A helical surface that mixes arginines and glutamates with tyrosines and small aliphatic side chains poses a double problem: a binder must cover the nonpolar patches while accommodating the charges around them. The target here, a TetR family transcriptional regulator from Ilyobacter, presents such a surface, and the binder is a nanobody. Every structure and outcome below comes from computation, with no experimental measurement behind it.

Target sequence: METVENGVKRDLIVEAARKTFVDKGYTATTIEDISRSGNISKGTFYNYFKSKEEIFVHILNLDVRERREKFEKILNLDLSLKKKYRYICREYLKDCFEAPDMSLYRLKVLFSNNLKDSEEIKALKYNLCYTSTQYFEKLFEMHKDELHESMQEKIKLSARGLSNHLRIFIYTFLTGEEYFGETKLKSNDELRKNIKMFKLDEITDLMEQVTIGGFLK

Starting nanobody: QVQLVESGGGSVQAGGSLRLSCAASGRTISDYFVAWFRQAPGKERENVAVIRPDGDPLYYAESVKGRFTISRDNAKNTVYLQMNSLKPEDTAVYYCAANKQPYFVSLYARDYDYWGQGTQVTVSS

The two are predicted to dock like this:
């Protein structure tokens, strides 16, 4: 049975891990780093999580829940489709500037075709996939009259196409590379070199123009 | 709000079968991943099975693979757990659960928001 103290301790470990991953990046972070940051032993860490990957995937799932809450708020604003989409793009890009390797890892999970993925990875894949696809479908349905007529007739296909286009844009932004069917993990230092020349609003404008420009009347 | 009510529990001899039902009300559950958990006396709640909104199973615990089948009937707003070849170690209170966010899945009980009251399954030797 989980006690209140056990729940508090688990949350503290998750918070310490998140801070450490943001500071050092996933690859450079060790369980000892997390344990030191959380002022716990490695043995205590292992009472709650079996590996660095498990806690990392858990953190990514918590981020999906938070992102969905932000998207729900955006969709409920009294704004045009284009303005709502720009806010959505901005949220994705803010995550890229904060923790680019976490953003790349999410793309790696989404692009993976490995049927032997752990159950935790499978769950993350479903959560990531449904987040962008479902919210773009909802956005298009809410603002159907702002879409090009051919897109109106095929809302699901159009929204899913946009979602995938956004994912590839983020990949190219983070890595500076074309996607060739594999996603290679990169350090935060490498990724930050690629993105540091852009300002958030500048890259948000470009992302919007490149991805949704052909969908609108 | 989603309300979940389990039914179909009871006592059965080893090797027998039971079918649990999880009836949802207050909201259609068709957009939700639904999980079955179980809790044996003195043990932590464990995930038994998870079903996708589209009706395909996502997860089965290793201890139940090949014996349990999760399914759903969205027209009846209900999820099922068919339990065959039951063993005494399957004795537990069985709960169905859903996350408050549609189209969100977790393997961990603490991430679920809506829970039924549970139904007892007892398997005797």
């Amino acid at each position: 049975m989980e006690t209140v103290e056990n729940g508090v301790k688990r949350d503290l470990i998750v918070e310490a891990a998140r801070k450490t991953f943001v500071d050092k990046g996933y690859t450079a972070t060790t369980i000892e780093d997390i344990s030191r940051s959380g002022n716990i032993s490695k043995g205590t860490f292992y009472n709650y999580f079996k590996s660095k990957e498990e806690i990392f995937v858990h953190i990514l799932n918590l981020d999906v829940r938070e992102r969905r809450e932000k998207f729900e708020k955006i969709l409920n604003l009294d704004l045009s489709l284009k303005k709502k989409y720009r806010y959505i793009c901005r949220e994705y890009l803010k995550d890229c500037f904060e923790a680019p390797d976490m953003s790349l890892y999410r793309l790696k999970v989404l692009f993976s075709n490995n049927l032997k993925d752990s159950e935790e990875i499978k769950a993350l894949k479903y959560n990531l996939c449904y987040t962008s696809t479902q919210y773009f479908e909802k956005l298009f349905e809410m603002h159907k009259d702002e879409l090009h007529e051919s897109m109106q007739e095929k809302i699901k296909l159009s929204a899913r196409g946009l979602s995938n286009h956004l994912r590839i844009f983020i990949y190219t932004f983070l890595t500076g590379e074309e996607y060739f069917g594999e996603t290679k993990l990169k350090s935060n230092d490498e990724l930050r070199k690629n993105i540091k020349m852009f300002k958030l609003d500048e890259i948000t404008d470009l992302m919007e123009q490149v991805t949704i420009g052909g969908f609108l009347k | 709000q989603v309300q979940l009510v389990e039914s179909g529990g009871g006592s059965v001899q080893a090797g027998g079968s039971l079918r649990l039902s999880c009836a949802a009300s207050g909201r259609t559950i068709s957009d939700y991943f639904v999980a079955w958990f179980r809790q044996a006396p003195g043990k932590e709640r464990e995930n038994v099975a998870v079903i996708r909104p589209d009706g395909d199973p996502l997860y089965y615990a290793e201890s139940v693979k090949g014996r349990f089948t999760i399914s759903r009937d969205n027209a009846k707003n209900t999820v099922y757990l068919q339990m065959n070849s039951l063993k005494p170690e399957d004795t537990a209170v069985y709960y169905c659960a859903a996350n408050k966010q549609p189209y969100f899945v977790s393997l961990y009980a603490r991430d679920y928001d809506y829970w039924g009251q549970g139904t007892q399954v007892t398997v005797s030797s």

Residues are numbered sequentially along each chain, not by an antibody scheme. Each set of replacements is made in the working design, the best so far, which at first is the starting nanobody.

After F104S, the binder is predicted to hold the target far more loosely than the working design does. F104, in CDR3, lies against target V64, R65, R68 and N127, and with serine no reliable bound structure emerges. A small polar side chain probably cannot replace the surface that the ring offers to the valine and the arginine stems. The replacement is dropped.

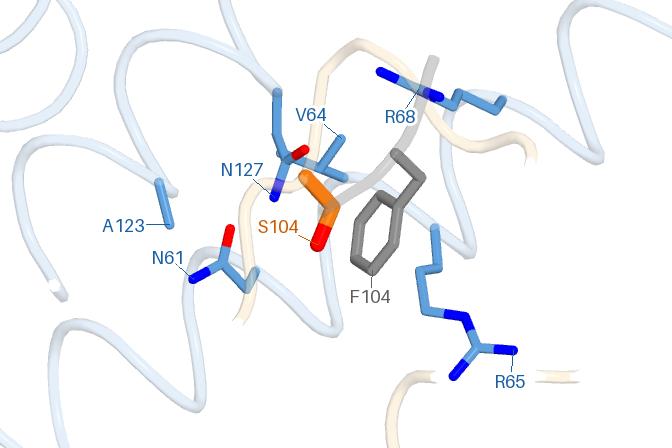
F104S is overlaid on the earlier design's pose near target V64, R65, R68 and N127, with the old side chain gray, the new one orange and target residues blue. In every panel, a dashed line is a polar contact in that particular model; a bond that most other predictions lack is treated as absent in the text.

With Q101D+F104Y+L107I+Y108R, all in CDR3, predicted binding suffers severely. In the working design, Q101 hydrogen-bonds to the backbone of target R65, L107 rests against target E119 and E120, and Y108 hydrogen-bonds to target E54 and E120. The new design cannot be placed on the target with confidence and is discarded. Since these residues change together with F104, the result does not show whether position 104 tolerates tyrosine.

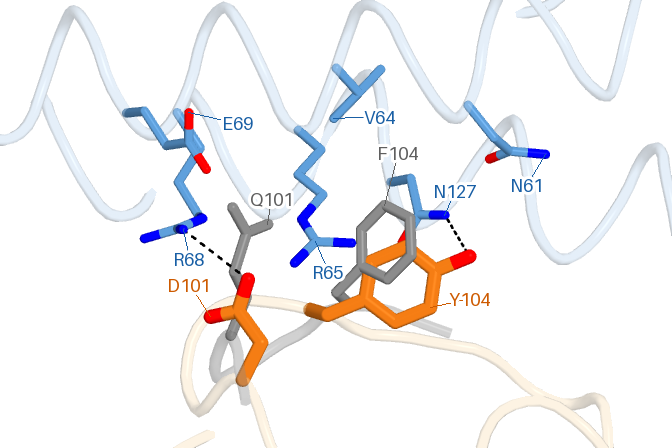
F104Y and Q101D are shown with target N61, V64, R65, R68, E69 and N127.

R52A amounts to a loss for predicted binding. R52, in CDR2, lies against target Y126 and hydrogen-bonds to it, whereas alanine makes no lasting contact. New contacts elsewhere, including binder E44 with target N6 and binder R45 with target M1, evidently do not compensate. The reach and polar tip of arginine seem useful here, and R52 stays.

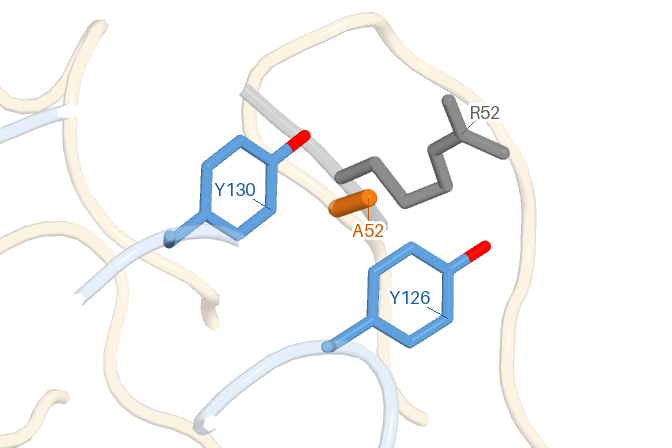
R52A is shown with target Y126 and Y130.

Carrying R110Y, the binder is predicted to bind better than the working design. R110, in CDR3, forms a salt bridge with target D11 but also brings its positive charge close to target R10. Tyrosine gives up the salt bridge, lies against target R10, F49 and H58, and hydrogen-bonds to target E54. Binder D111 also gains a hydrogen bond to target H58. A neutral ring plausibly both relieves the repulsion and fills the site better. This becomes the working design.

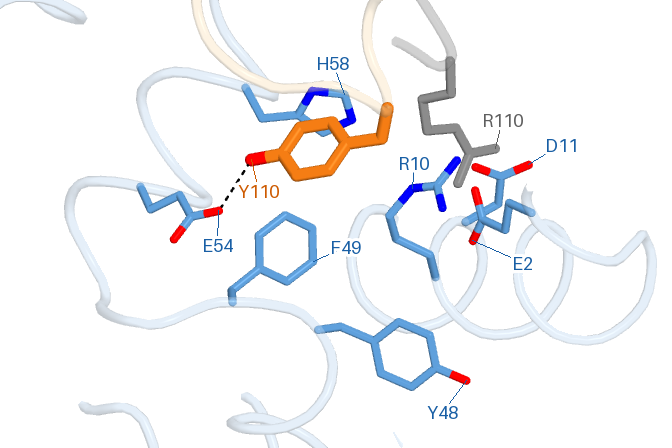
R110Y is shown with target R10, D11, F49, E54 and H58.

After F104L, the modelled grip on the target is much weaker. The phenylalanine, now touching target N61, V64, R65 and N127, gives way to another hydrophobic residue, yet no credible complex results. Taken with the serine result, this suggests that hydrophobicity is not enough and that the size or flatness of the ring matters. F104 is retained.

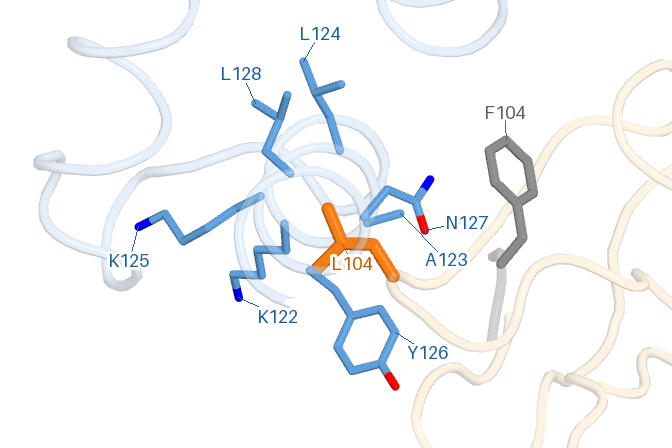
F104L is overlaid on the earlier design's pose, with target residues K122 through L128 drawn.

With Q101E, predicted binding is essentially unaffected. Glutamine hydrogen-bonds to the backbone of target R65 and lies against R65 and R68. Glutamate stays against R65 but trades the hydrogen bond for a salt bridge. Exposed charges pay a price for shedding water, which may explain why the exchange comes out even. The working design stands.

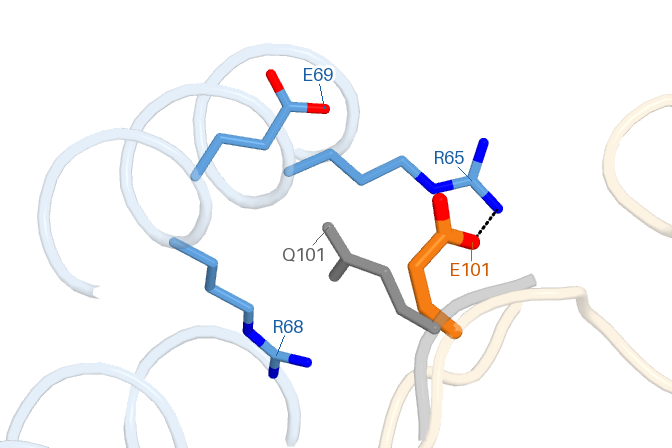
Q101E is shown with target R65, R68 and E69.

D54M+Q101T+Y108R+Y110R is a heavy loss for computed binding. Binder D54, in CDR2, has no stable contact to lose, but the other replacements remove the glutamine at target R65, the ring against target E54 and E120, and the ring against target R10, F49 and H58. No dependable pose is found. Returning a positive charge to the vicinity of R10 may contribute, although no single replacement can be blamed. None is kept.

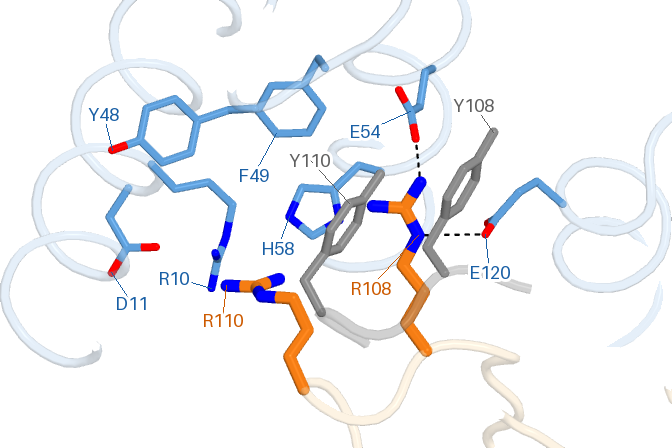
Y110R and Y108R are shown with target R10, D11, F49, E54, H58 and E120.

Carrying F33P+N99V+Q101E+D111E, the binder is expected to bind better than the working design. In CDR1, proline loses the contact that F33 made with target Y126, while position 99 in CDR3 only grazes target R65 before and after. E101 forms a salt bridge with R65, and the longer E111 does so too while keeping the hydrogen bond to target H58. Against this, binder D113 loses its own bridge to R65, and Y110 its hydrogen bond to target E54. The rearranged charge pairing may help, but Q101E alone was neutral and the source of the gain is unresolved. All four replacements are carried forward.

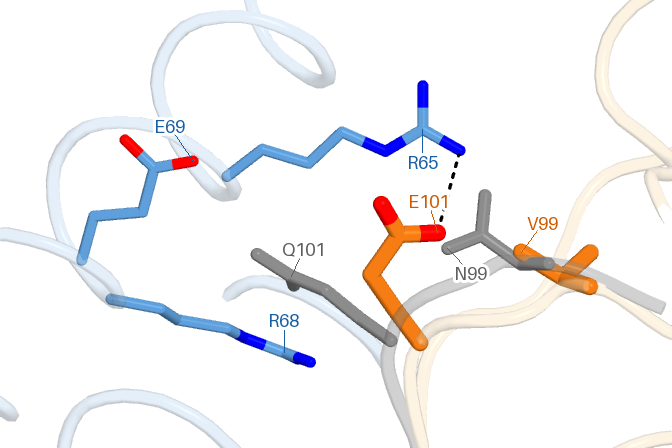
Q101E and N99V are shown with target R65, R68 and E69.

After V105Y, the binder is predicted to hold on more tightly. V105, in CDR3, touches target A123 and Y126, and its backbone hydrogen-bonds to target N127. Tyrosine preserves these interactions and adds a hydrogen bond to the backbone of A123. Binder P33 now meets target Y126, although a salt bridge between binder K65 and target E119 disappears. A larger side chain with a polar tip appears to fit this stretch of helix better, and Y105 joins the working design.

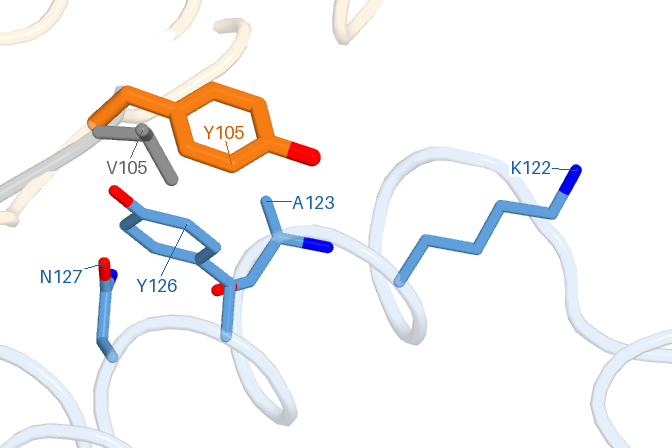
V105Y is shown with target K122, A123, Y126 and N127.

With E101D, computed binding hardly changes. Aspartate is one methylene shorter, yet it still lies against target R65 and forms the salt bridge. Binder E111 loses contact with target N61 at no evident cost. Position 101 seems to accept either acid, and the working design keeps glutamate.

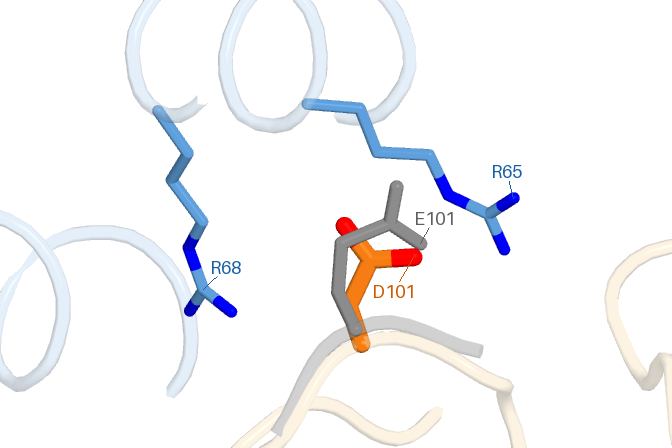
E101D is shown with target R65 and R68.

P33V proves a large loss for predicted binding. Proline rests against target Y126, and valine makes no persistent contact. The effects spread to CDR3: E101 switches its salt bridge from target R65 to R68, P102 loses its backbone hydrogen bond to R68, and Y105 loses its bond to the backbone of target A123. Losing the Y126 contact is an incomplete explanation, because proline also lacked it when first introduced. Valine may instead disturb how the loops sit together. P33 stays.

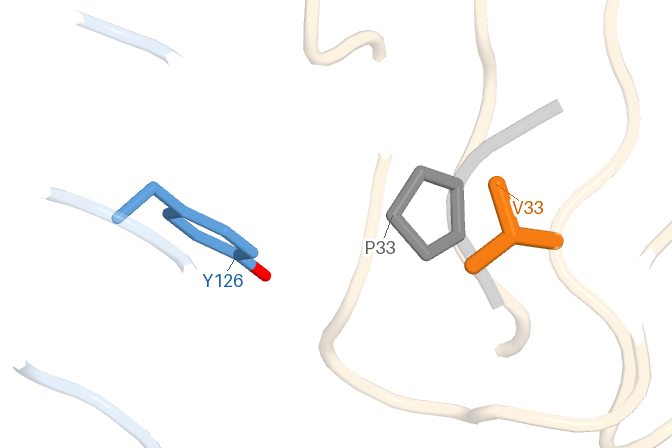
P33V is shown with target Y126.

Carrying R52P+V99Q+Y103R+Y105F, the binder is predicted to bind far worse than the working design. R52, which now hydrogen-bonds to target Y130, becomes a proline resting on target Y126, while binder P33 and L58 lose touch with that ring. Q99 remains marginal to the interface. R103 keeps the backbone bond to target R68 and the contact with Y130, to which it adds a hydrogen bond. F105 lacks the hydroxyl and loses the bond to target A123. The losses at 52 and 105 agree with the earlier single replacements, but their shares cannot be separated. The set is discarded.

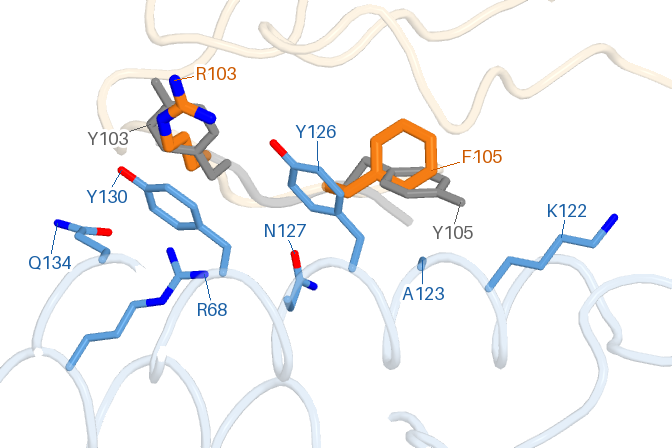
Y103R and Y105F are shown with target R68, A123, Y126, N127 and Y130.

After P33V+L58M+Y110Q+E111A, the predicted hold is far looser. The working design has P33 and L58 against target Y126, Y110 against target R10, F49 and H58, and E111 hydrogen-bonded to target H58, N61 and R65. With all of these altered, the binder finds no convincing position. P33V is very damaging alone, so the result says little about its companions. The working design is unchanged.

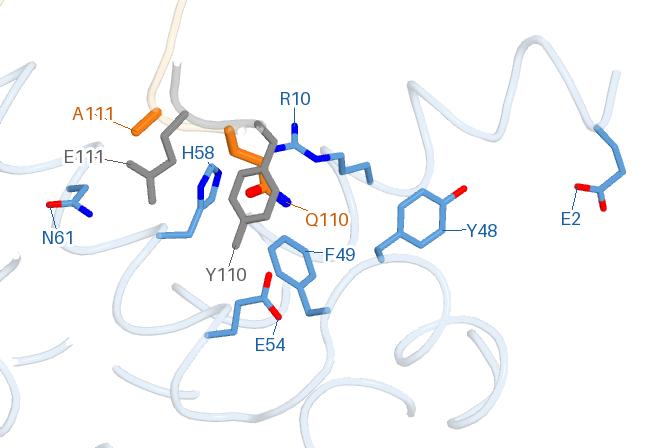
Y110Q and E111A are shown with target R10, F49, E54, H58 and N61.

With Y103L, modelled binding stays about the same. Like tyrosine, leucine lies against target Y130, and it also touches target Q134. The hydrogen bond to target R68 survives because it comes from the binder's backbone. An aromatic ring thus appears dispensable here, unlike at neighbouring 104, but with nothing gained Y103 remains.

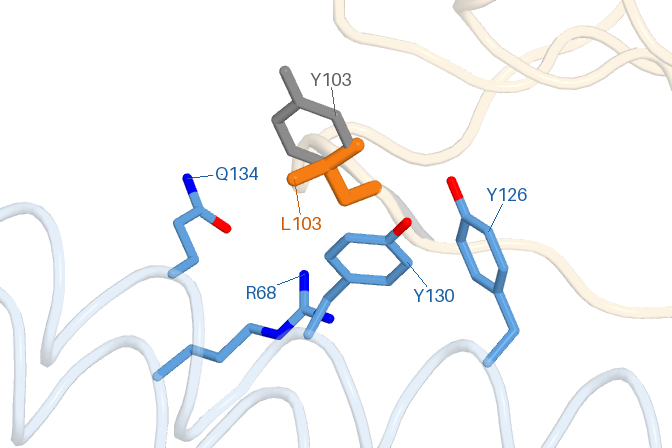
Y103L is shown with target R68, Y126, Y130 and Q134.

Y108N makes little difference to predicted binding. Asparagine gives up the ring's packing against target E54 and E120 but keeps a hydrogen bond to E120. Meanwhile binder E111 gains a salt bridge with target R65 and loses its packing against target N61. A polar partner for E120 may be all that position 108 needs to supply. The replacement is not adopted.

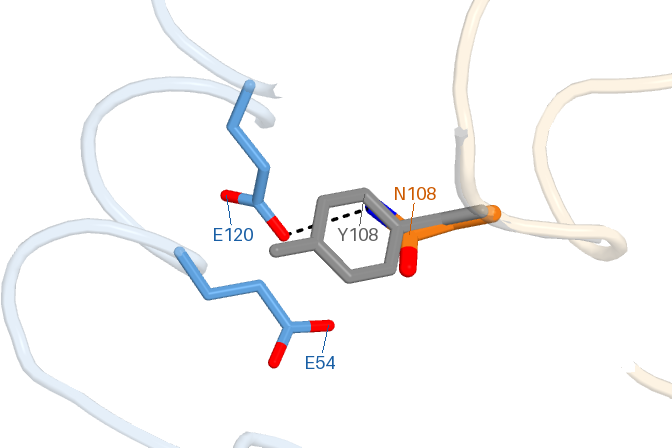
Y108N is shown with target E54 and E120.

The best design overall is therefore F33P+N99V+Q101E+V105Y+R110Y+D111E. It has a confidently modelled interface and is predicted to bind far better than the starting nanobody.

Final sequence: QVQLVESGGGSVQAGGSLRLSCAASGRTISDYPVAWFRQAPGKERENVAVIRPDGDPLYYAESVKGRFTISRDNAKNTVYLQMNSLKPEDTAVYYCAAVKEPYFYSLYAYEYDYWGQGTQVTVSS

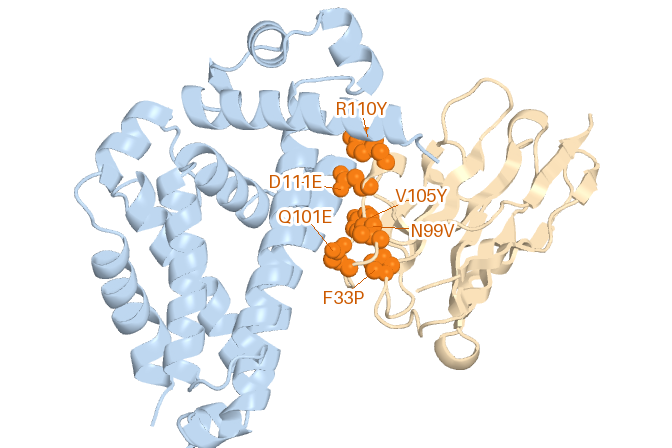
The final complex is shown with the target pale blue, the binder pale orange and side chains that differ from the start as orange spheres.

The predictions favor an interface carried mainly by CDR3, with aromatic side chains at three positions. Phenylalanine at 104 covers the patch around target V64, R65 and N127. Tyrosine at 105 lies along target A123 and Y126 and bonds to the helix backbone. Tyrosine at 110 meets target R10, F49 and H58. Support comes from proline at 33 and arginine at 52, beside target Y126 and Y130, and from backbone hydrogen bonds between positions 102 and 103 and target R68.

The favored design also gathers acids at 101, 111 and 113 around target R65, although none is shown to improve predicted binding alone. There is latitude at 101 for glutamine or either acid, at 103 for leucine, and at 108 for asparagine. The choices that the predictions disfavor are serine or leucine at 104, valine at 33, alanine at 52, and arginine at 110, where its charge confronts the target's R10.